# Side-chain swaps in a nanobody against an Acinetobacter STN domain-containing protein

The target is an STN domain-containing protein from Acinetobacter.

Target sequence: MKKLACVLLLSLMATNTFAMPEYRTEMQERLKASKKLSFDFESGIAVGRVLGLFENYFGNINIIYDPKVDQDKEITIDTGFNNGLVTFEKVLHRANLQYQVVGPNTIKILPK

Starting nanobody, numbered sequentially along the chain: QVQLVESGGGLVQAGGSLRLSCAASGSISRIYDMGWYRQAPGKQRELVAVIATEGFRVYADSVEGRSTISSDNAKNTVYLQLSSLKPEDTAVYYCNARVGDPLDPSVTLNYWGQGTQVTVSS

Predicted complex (target, then binder):
């Protein structure tokens, strides 16, 4: 009984919001290698909408959100023509967010 | 269900122009964005341009300075004007629409047209 409870606690701690550095570098290289895009808009757009467009257009990437992230927060942005990594990091910077790579194709969005 | 009808493709000389149209019809709840992708033989499908209902536009650098996406929201129609066409623009052009699921707003549904061929001769 005590051994089982310890194993469950360790499993939860080991899997929760765990950053995976080897996947981070690979993900960053994938985003750098993407085709360049120009984001152009005249008024604010919800950050979740922008990241949803990013998810759809930059390949087989799954974006998940920490529950504390306000996906409805509006941002304005002018990215110019940039690769996926620069574009992604500009969007997050504008929204005051950060990220972790938590799987080979999975990015988790976090508050700063 | 949403149906996408593309038109405006065809054969054009290098340096020429085309205007592609895509009209959405059917049981349309909320269109988040509409856009154009293209696929040349032996290549992956690539983004060309997208317009969101908020007026947000995205362009790929391969068409920088040579494309304009616009919409007529009253007709649920988007247009892609391509100019200064090059042989490398030869591809099947697909319309895409991202639409909210009326039963679950957190779900986005993707709809695709059948594609329209654009062929640019030198």
């Amino acid at each position: 009984m005590k051994k089982l409870a310890c194993v469950l606690l360790l499993s939860l701690m080991a899997t929760n919001t765990f950053a995976m550095p080897e996947y981070r570098t690979e993900m960053q290289e994938r985003l750098k290698a993407s085709k360049k895009l120009s984001f152009d808009f005249e008024s604010g757009i919800a950050v979740g909408r922008v990241l949803g467009l990013f998810e759809n257009y930059f390949g087989n990437i799954n974006i998940i959100y920490d529950p504390k992230v306000d996906q409805d927060k509006e941002i304005t942005i002018d990215t110019g023509f940039n690769n996926g990594l620069v574009t992604f990091e500009k969007v997050l910077h504008r929204a005051n967010l950060q990220y972790q790579v938590v799987g080979p194709n999975t990015i988790k969005i976090l508050p700063k | 269900q949403v149906q996408l009808v593309e038109s405006g493709g065809g054969l054009v000389q290098a340096g020429g122009s085309l205007r592609l149209s895509c009209a959405a019809s059917g049981s349309i709840s909320r269109i988040y964005d509409m856009g154009w992708y293209r696929q040349a033989p032996g290549k992956q499908r690539e983004l060309v341009a997208v317009i969101a209902t908020e007026g947000f536009r995205v362009y790929a650098d391969s068409v920088e300075g040579r494309s304009t996406i616009s919409s007529d929201n009253a007709k649920n129609t988007v247009y892609l004007q391509l100019s200064s066409l090059k042989p490398e623009d030869t591809a099947v052009y697909y319309c895409n629409a991202r639409v909210g699921d009326p039963l679950d707003p957190s779900v986005t549904l993707n709809y695709w047209g059948q594609g329209t061929q654009v062929t640019v001769s030198s």

All structures and binding outcomes here are computed predictions, not measurements.

## Round 1: V58Q

The first swap puts glutamine in place of the binder's Val58, a CDR2 residue that rests against Leu37 and Phe39 on a target strand. V58Q is likely a setback, so the starting sequence remains the working design.

The variant has no reliably predicted binding mode. A polar amide is probably a poor partner for these hydrophobic side chains, which cannot replace the hydrogen bonds it makes with water.

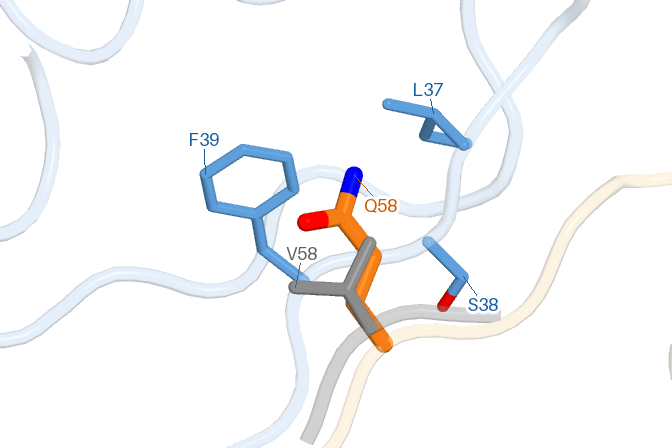
V58Q laid onto the earlier design's pose near target Leu37, Ser38 and Phe39, with the old side chain gray, the new one orange and target residues blue. The close-ups each come from a single predicted structure, whose polar contacts are dashed; the description keeps to bonds found in a majority of the models.

## Round 2: Y32L

In CDR1, the binder's Tyr32 lies against Arg49 on a target helix and hydrogen-bonds to it through the backbone. In this model, Y32L appears to leave the binder better at binding the target, and it enters the working design.

Leu32 keeps the backbone bond but gives up the packing, and the binder's Tyr37 loses a hydrogen bond to target Asn56. The ring seems dispensable, although these losses do not explain the gain.

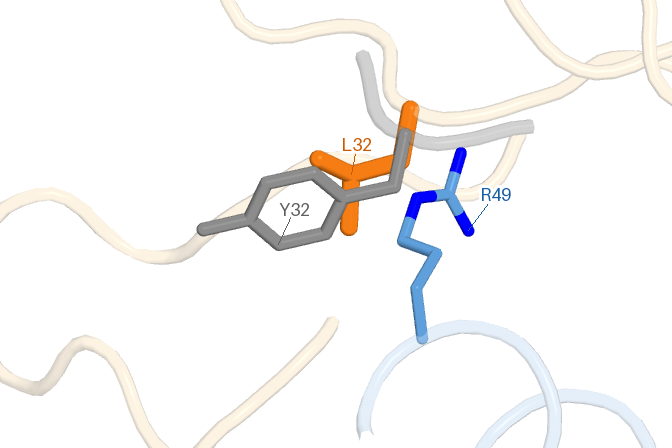
Y32L beside target Arg49.

## Round 3: V58W

Tryptophan now replaces the binder's Val58 against target Leu37 and Phe39. In terms of predicted binding, V58W is a large step backward from the working design, and valine stays.

The model cannot place this variant with confidence. Tryptophan is hydrophobic, but its double ring is probably too large for the space valine occupies.

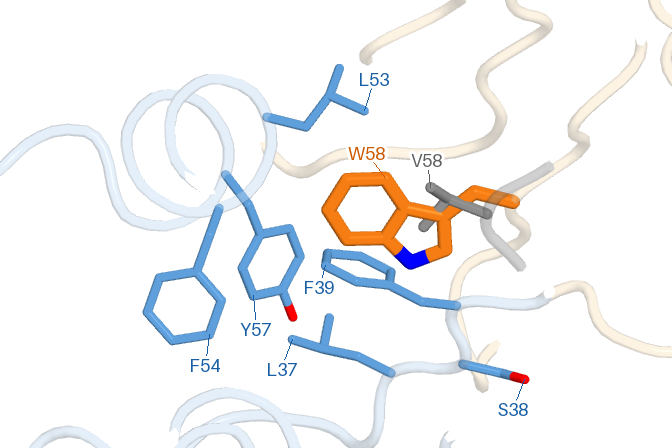
V58W among target Leu37, Phe39, Leu53 and Tyr57.

## Round 4: F56Y

The binder's Phe56, in CDR2, nestles among target Phe39, Asp40, Phe41, Ile45 and Leu53. Against the target, the F56Y variant is predicted to perform far worse than the working design, and it is dropped.

No dependable pose emerges. Tyrosine adds only a hydroxyl, which suggests that this mostly hydrophobic pocket lacks either room or a hydrogen-bonding partner for it.

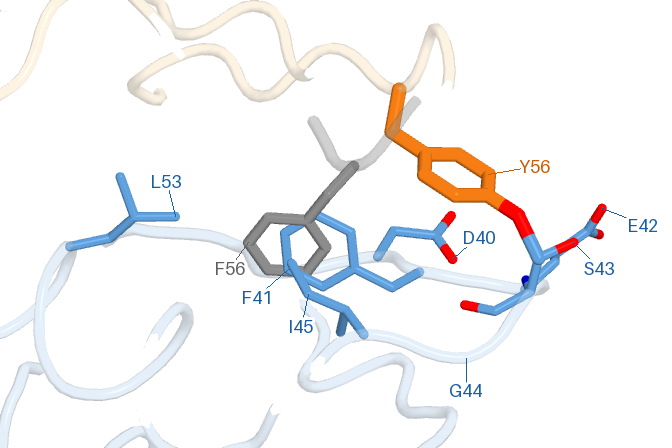
F56Y with target Asp40, Phe41, Ile45 and Leu53.

## Round 5: R98N

In CDR3, the binder's Arg98 leans on target Asn56 and sits close to the like charge of target Arg49. Carrying R98N, the modelled complex appears less stable than that of the working design, which keeps its arginine.

The variant's placement is uncertain. Removing a positive charge should ease repulsion, but the shorter asparagine may lose more by failing to reach across the interface.

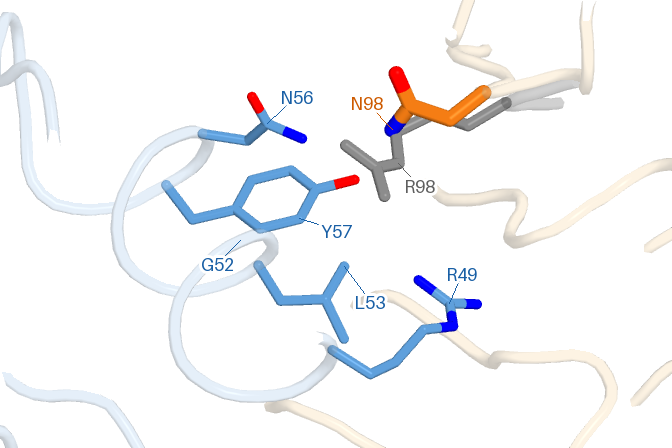
R98N near target Arg49, Leu53, Asn56 and Tyr57.

## Round 6: E54W

The binder's Glu54, in CDR2, forms a salt bridge with target Arg49 and also packs against it, Phe41 and Ile45. If this binder is edited by E54W, it is expected to bind the target less strongly, so the swap is set aside.

The prediction settles on no clear arrangement. Tryptophan offers more hydrophobic surface, but this apparently cannot make up for the lost charge pair, and its bulk may also interfere.

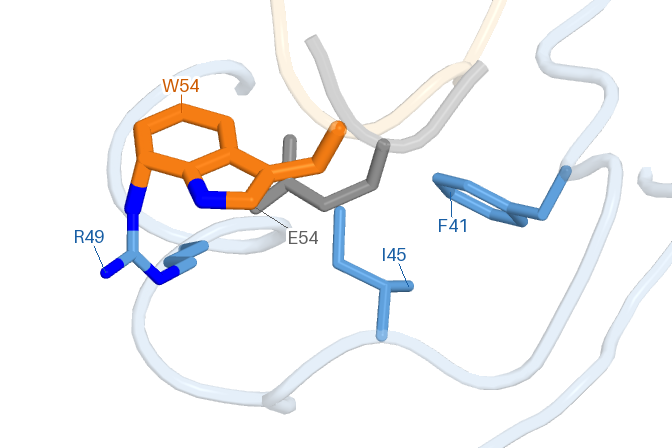
E54W beside target Phe41, Ile45 and Arg49.

## Round 7: R57Q

The binder's Arg57, also in CDR2, makes a main-chain hydrogen bond with the main chain of target Asp40. R57Q is likely a major setback, and the working design is unchanged.

The variant cannot be positioned reliably. Glutamine has the same backbone atoms, so that bond alone does not explain the result. The positive charge may matter, since target Asp40 and nearby Glu42 are both acidic.

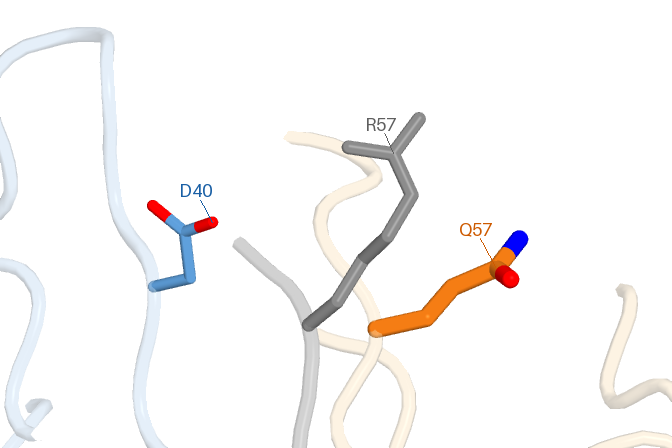
R57Q next to target Asp40.

## Round 8: G55R

Gly55 in the binder's CDR2 only grazes target Phe41. In this model, G55R appears to leave the binder much worse at binding the target, so glycine is retained.

No convincing complex is predicted. Glycine permits backbone angles that other residues resist, so arginine may distort the loop between binder Glu54 and Phe56, or simply crowd the target.

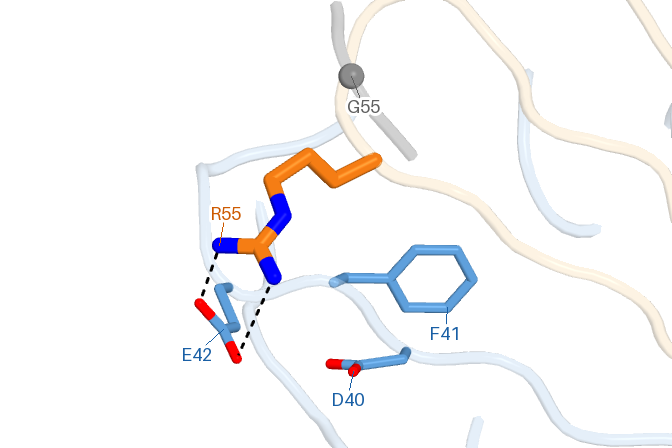
G55R near target Asp40, Phe41 and Glu42.

## Round 9: Y59M

The binder's Tyr59, in CDR2, pairs backbone to backbone with target Ser38 and rests on Phe81 in a target loop. In terms of predicted binding, Y59M is a large improvement over the working design, and it is carried forward alongside Y32L.

Met59 keeps both interactions, so no new contact accounts for the gain. Its flexible, nonpolar side chain may fit against Phe81 more comfortably than a rigid ring does.

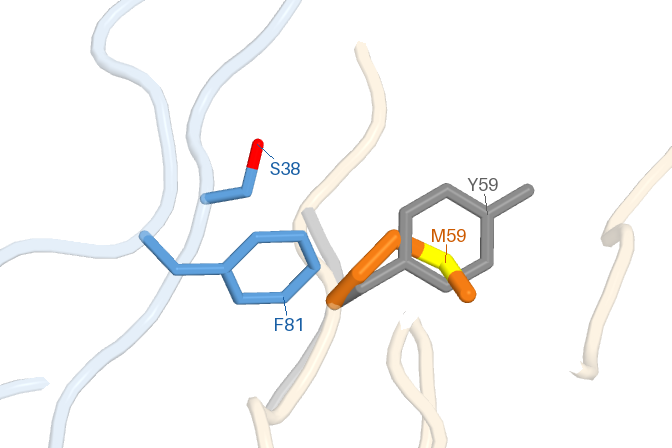
Y59M with target Ser38 and Phe81.

## Round 10: V50Y

The binder's Val50, in CDR2, touches Tyr57 on a target helix. Against the target, the V50Y variant is predicted to perform far worse than the working design and is discarded.

Its binding mode is unresolved. Aromatic rings can stack well, but a tyrosine in valine's place probably has too little room and holds the surfaces apart.

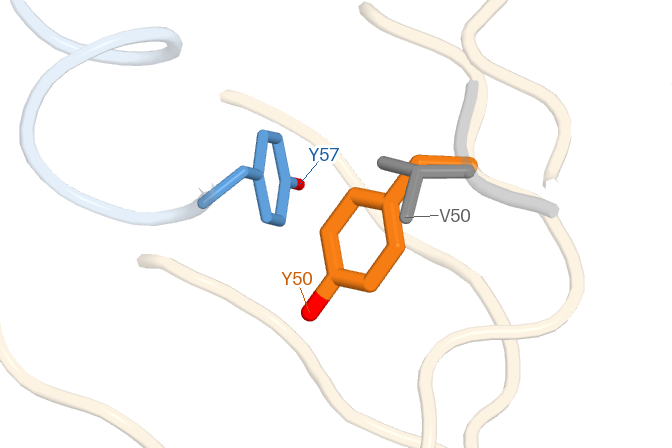
V50Y beside target Tyr57.

## Round 11: M59E

Glutamate replaces the binder's Met59, which bonds to the backbone of target Ser38 and packs against Phe81. Carrying M59E, the modelled complex appears far less stable than that of the working design, so methionine stays.

Glu59 keeps both contacts, while the binder's Phe56 loses touch with target Asp40. The likely cost is a carboxylate partly shielded from water by a phenyl ring. Tyrosine, methionine and glutamate all reach the same partners, so chemistry and fit seem to matter more than contact alone.

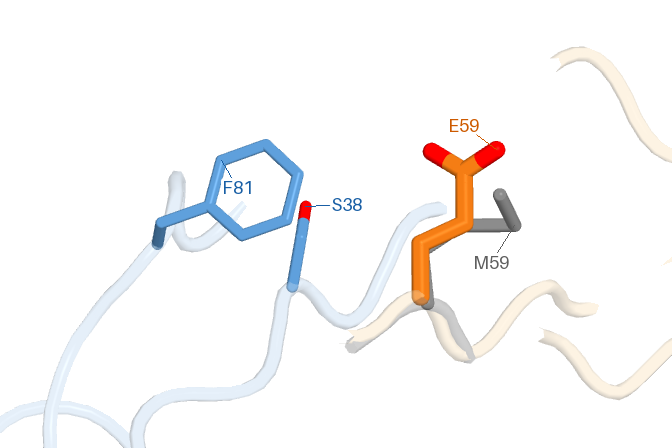
M59E with target Ser38 and Phe81.

## Round 12: V58I

Isoleucine adds one carbon to the binder's Val58, which sits against target Leu37 and Phe39. If this binder is edited by V58I, it is expected to bind the target much more strongly, and the swap joins the working design.

Ile58 holds both partners and also reaches target Tyr57. Elsewhere, binder Asp33 gains packing on that tyrosine, while binder Phe56 loses contact with target Asp40. The extra carbon probably fills a small gap without glutamine's polarity or tryptophan's bulk.

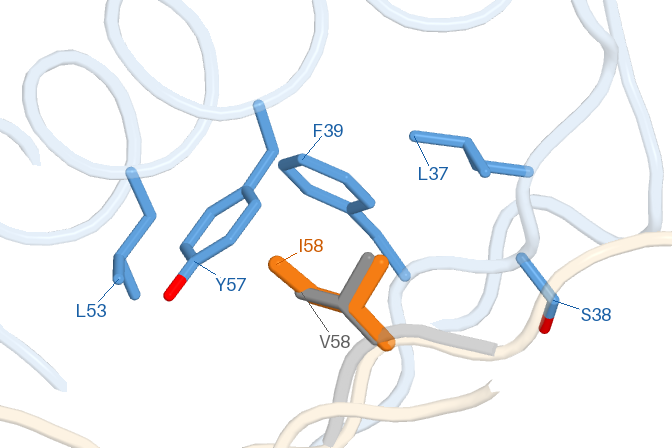
V58I among target Leu37, Phe39, Leu53 and Tyr57.

## Round 13: R98G

The binder's Arg98, still close to target Arg49, now both packs against and hydrogen-bonds to target Asn56. R98G is likely a severe setback and is not kept.

Gly98 makes no lasting contact with the target. Other packing disappears too: binder Asp33 from target Tyr57, binder Leu47 from target Leu37, and binder Glu54 from target Phe41. Together with R98N, this suggests that the long side chain steadies the interface enough to outweigh the repulsion.

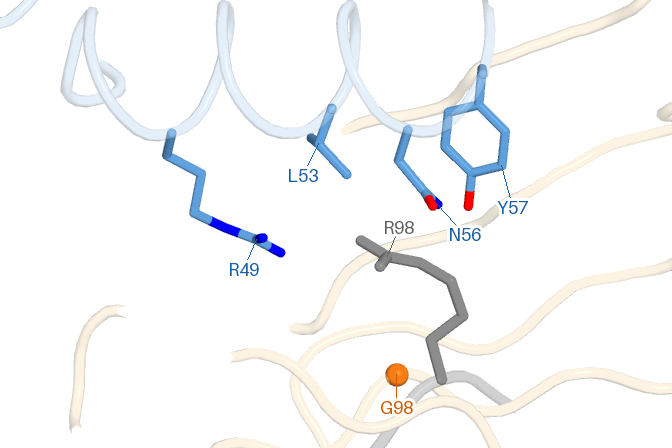
R98G near target Arg49, Leu53, Asn56 and Tyr57.

## Round 14: N96F

Asn96, in the binder's CDR3, makes only glancing contact with target Tyr57. In this model, N96F appears to leave the binder no better or worse at binding the target, so the working design keeps asparagine.

Phe96 does pack against the tyrosine. The position evidently has room for a ring, but the added contact may be too slight to matter or offset by a cost elsewhere.

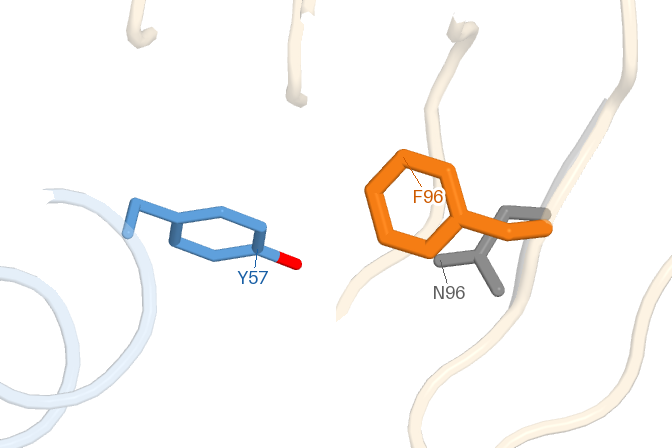
N96F beside target Tyr57.

## Round 15: F56L

In the working design, the binder's Phe56 contacts target Phe39, Phe41, Ile45, Val50, Leu53 and Ile77. In terms of predicted binding, F56L is an improvement over that design, and it is adopted.

Leu56 no longer reaches target Val50 or Ile77 but keeps the other partners. A smaller nonpolar side chain may settle into the pocket with less strain, which would also fit the poor result for the larger, more polar tyrosine.

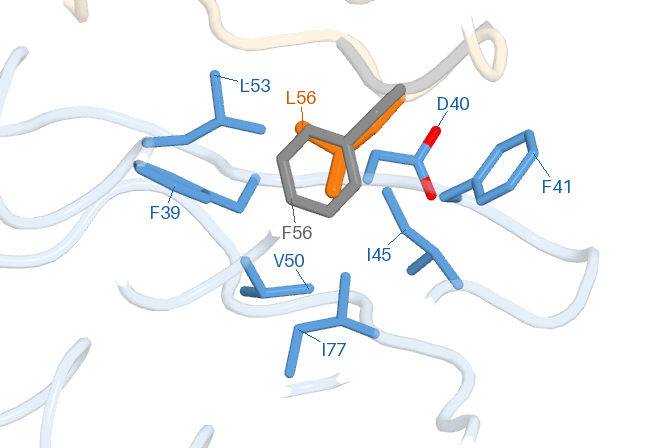
F56L among target Phe39, Phe41, Ile45, Val50, Leu53 and Ile77.

## Round 16: I58L

The binder's Ile58, packed against target Leu37, Phe39 and Tyr57, is exchanged for its isomer leucine. Against the target, the I58L variant is predicted to perform far worse than the working design, and isoleucine remains.

Leu58 touches Phe39 and Tyr57 but loses Leu37. Valine and isoleucine both branch at the beta carbon and both reach Leu37, whereas leucine branches one carbon farther out. Shape therefore seems to matter here as well as size and hydrophobicity.

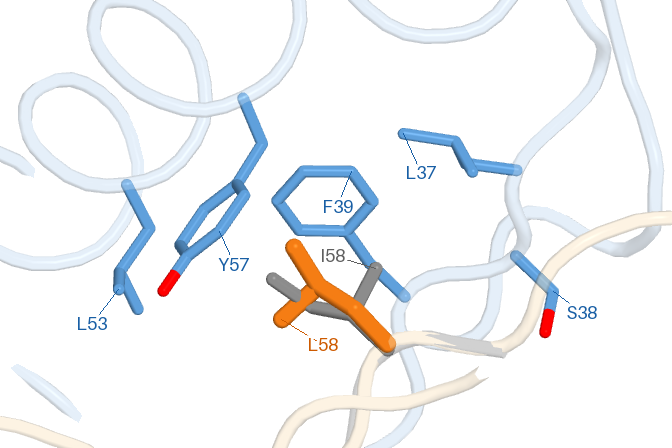
I58L among target Leu37, Phe39, Leu53 and Tyr57.

## Round 17: D33G

In CDR1, the binder's Asp33 forms a salt bridge with target Arg49, hydrogen-bonds to target Tyr57, and packs against that tyrosine and Leu53. Carrying D33G, the modelled complex appears much less stable than that of the working design, so aspartate is kept.

The model finds no trustworthy pose. Glycine removes the side chain behind these interactions and may loosen the loop, so the loss cannot be assigned to charge alone.

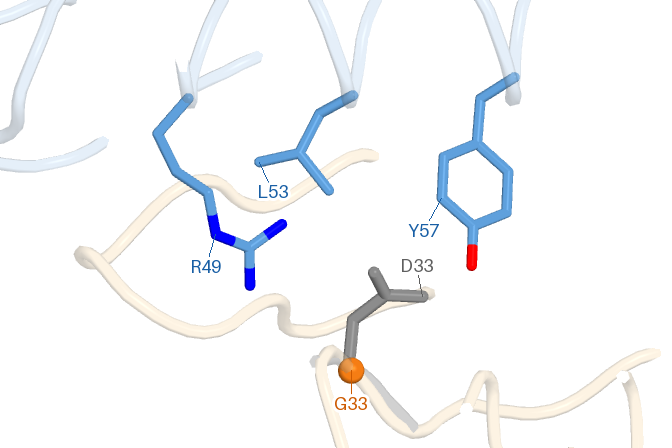
D33G laid onto the earlier design's pose near target Arg49, Leu53 and Tyr57.

## The design with Y32L+F56L+V58I+Y59M

The best design carries Y32L+F56L+V58I+Y59M. It is predicted to bind far better than the starting nanobody, and its interface is modelled with confidence.

Final sequence: QVQLVESGGGLVQAGGSLRLSCAASGSISRILDMGWYRQAPGKQRELVAVIATEGLRIMADSVEGRSTISSDNAKNTVYLQLSSLKPEDTAVYYCNARVGDPLDPSVTLNYWGQGTQVTVSS

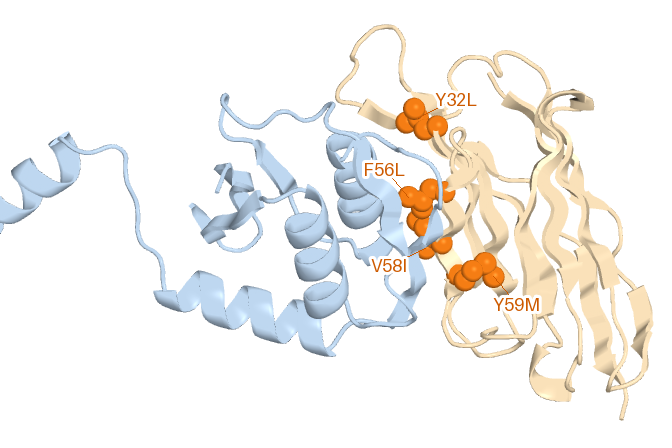
The whole final complex, with the target pale blue, the binder pale orange and the side chains that differ from the start as orange spheres.

## What this target wants from a binder

The predictions favor a binder that runs along the target's strand, with binder Arg57, Met59 and Asp61 making backbone hydrogen bonds to target Asp40, Ser38 and Lys36, respectively. Closely fitted nonpolar side chains accompany this pairing. Leucine does best at binder position 56, against target Phe39, Phe41, Ile45 and Leu53. Isoleucine suits position 58, against target Leu37, Phe39 and Tyr57, and methionine suits position 59, against target Phe81. At binder position 32, leucine is preferred to tyrosine, for reasons the contacts leave open.

The model also favors complementary charges. Binder Asp33 and Glu54 pair with target Arg49, and in the final complex binder Arg57 forms salt bridges with target Asp40 and Glu42. Binder Arg98, resting on target Asn56, outperforms both shorter replacements despite the like charge nearby.

The predictions argue against enlarging binder Val50 to tyrosine or Gly55 to arginine, placing the tested polar or charged groups at positions 56, 58 and 59, or using tryptophan or leucine at 58. Overall, they favor keeping the charged contacts and refining the shape of the hydrophobic side chains over simply adding bulk.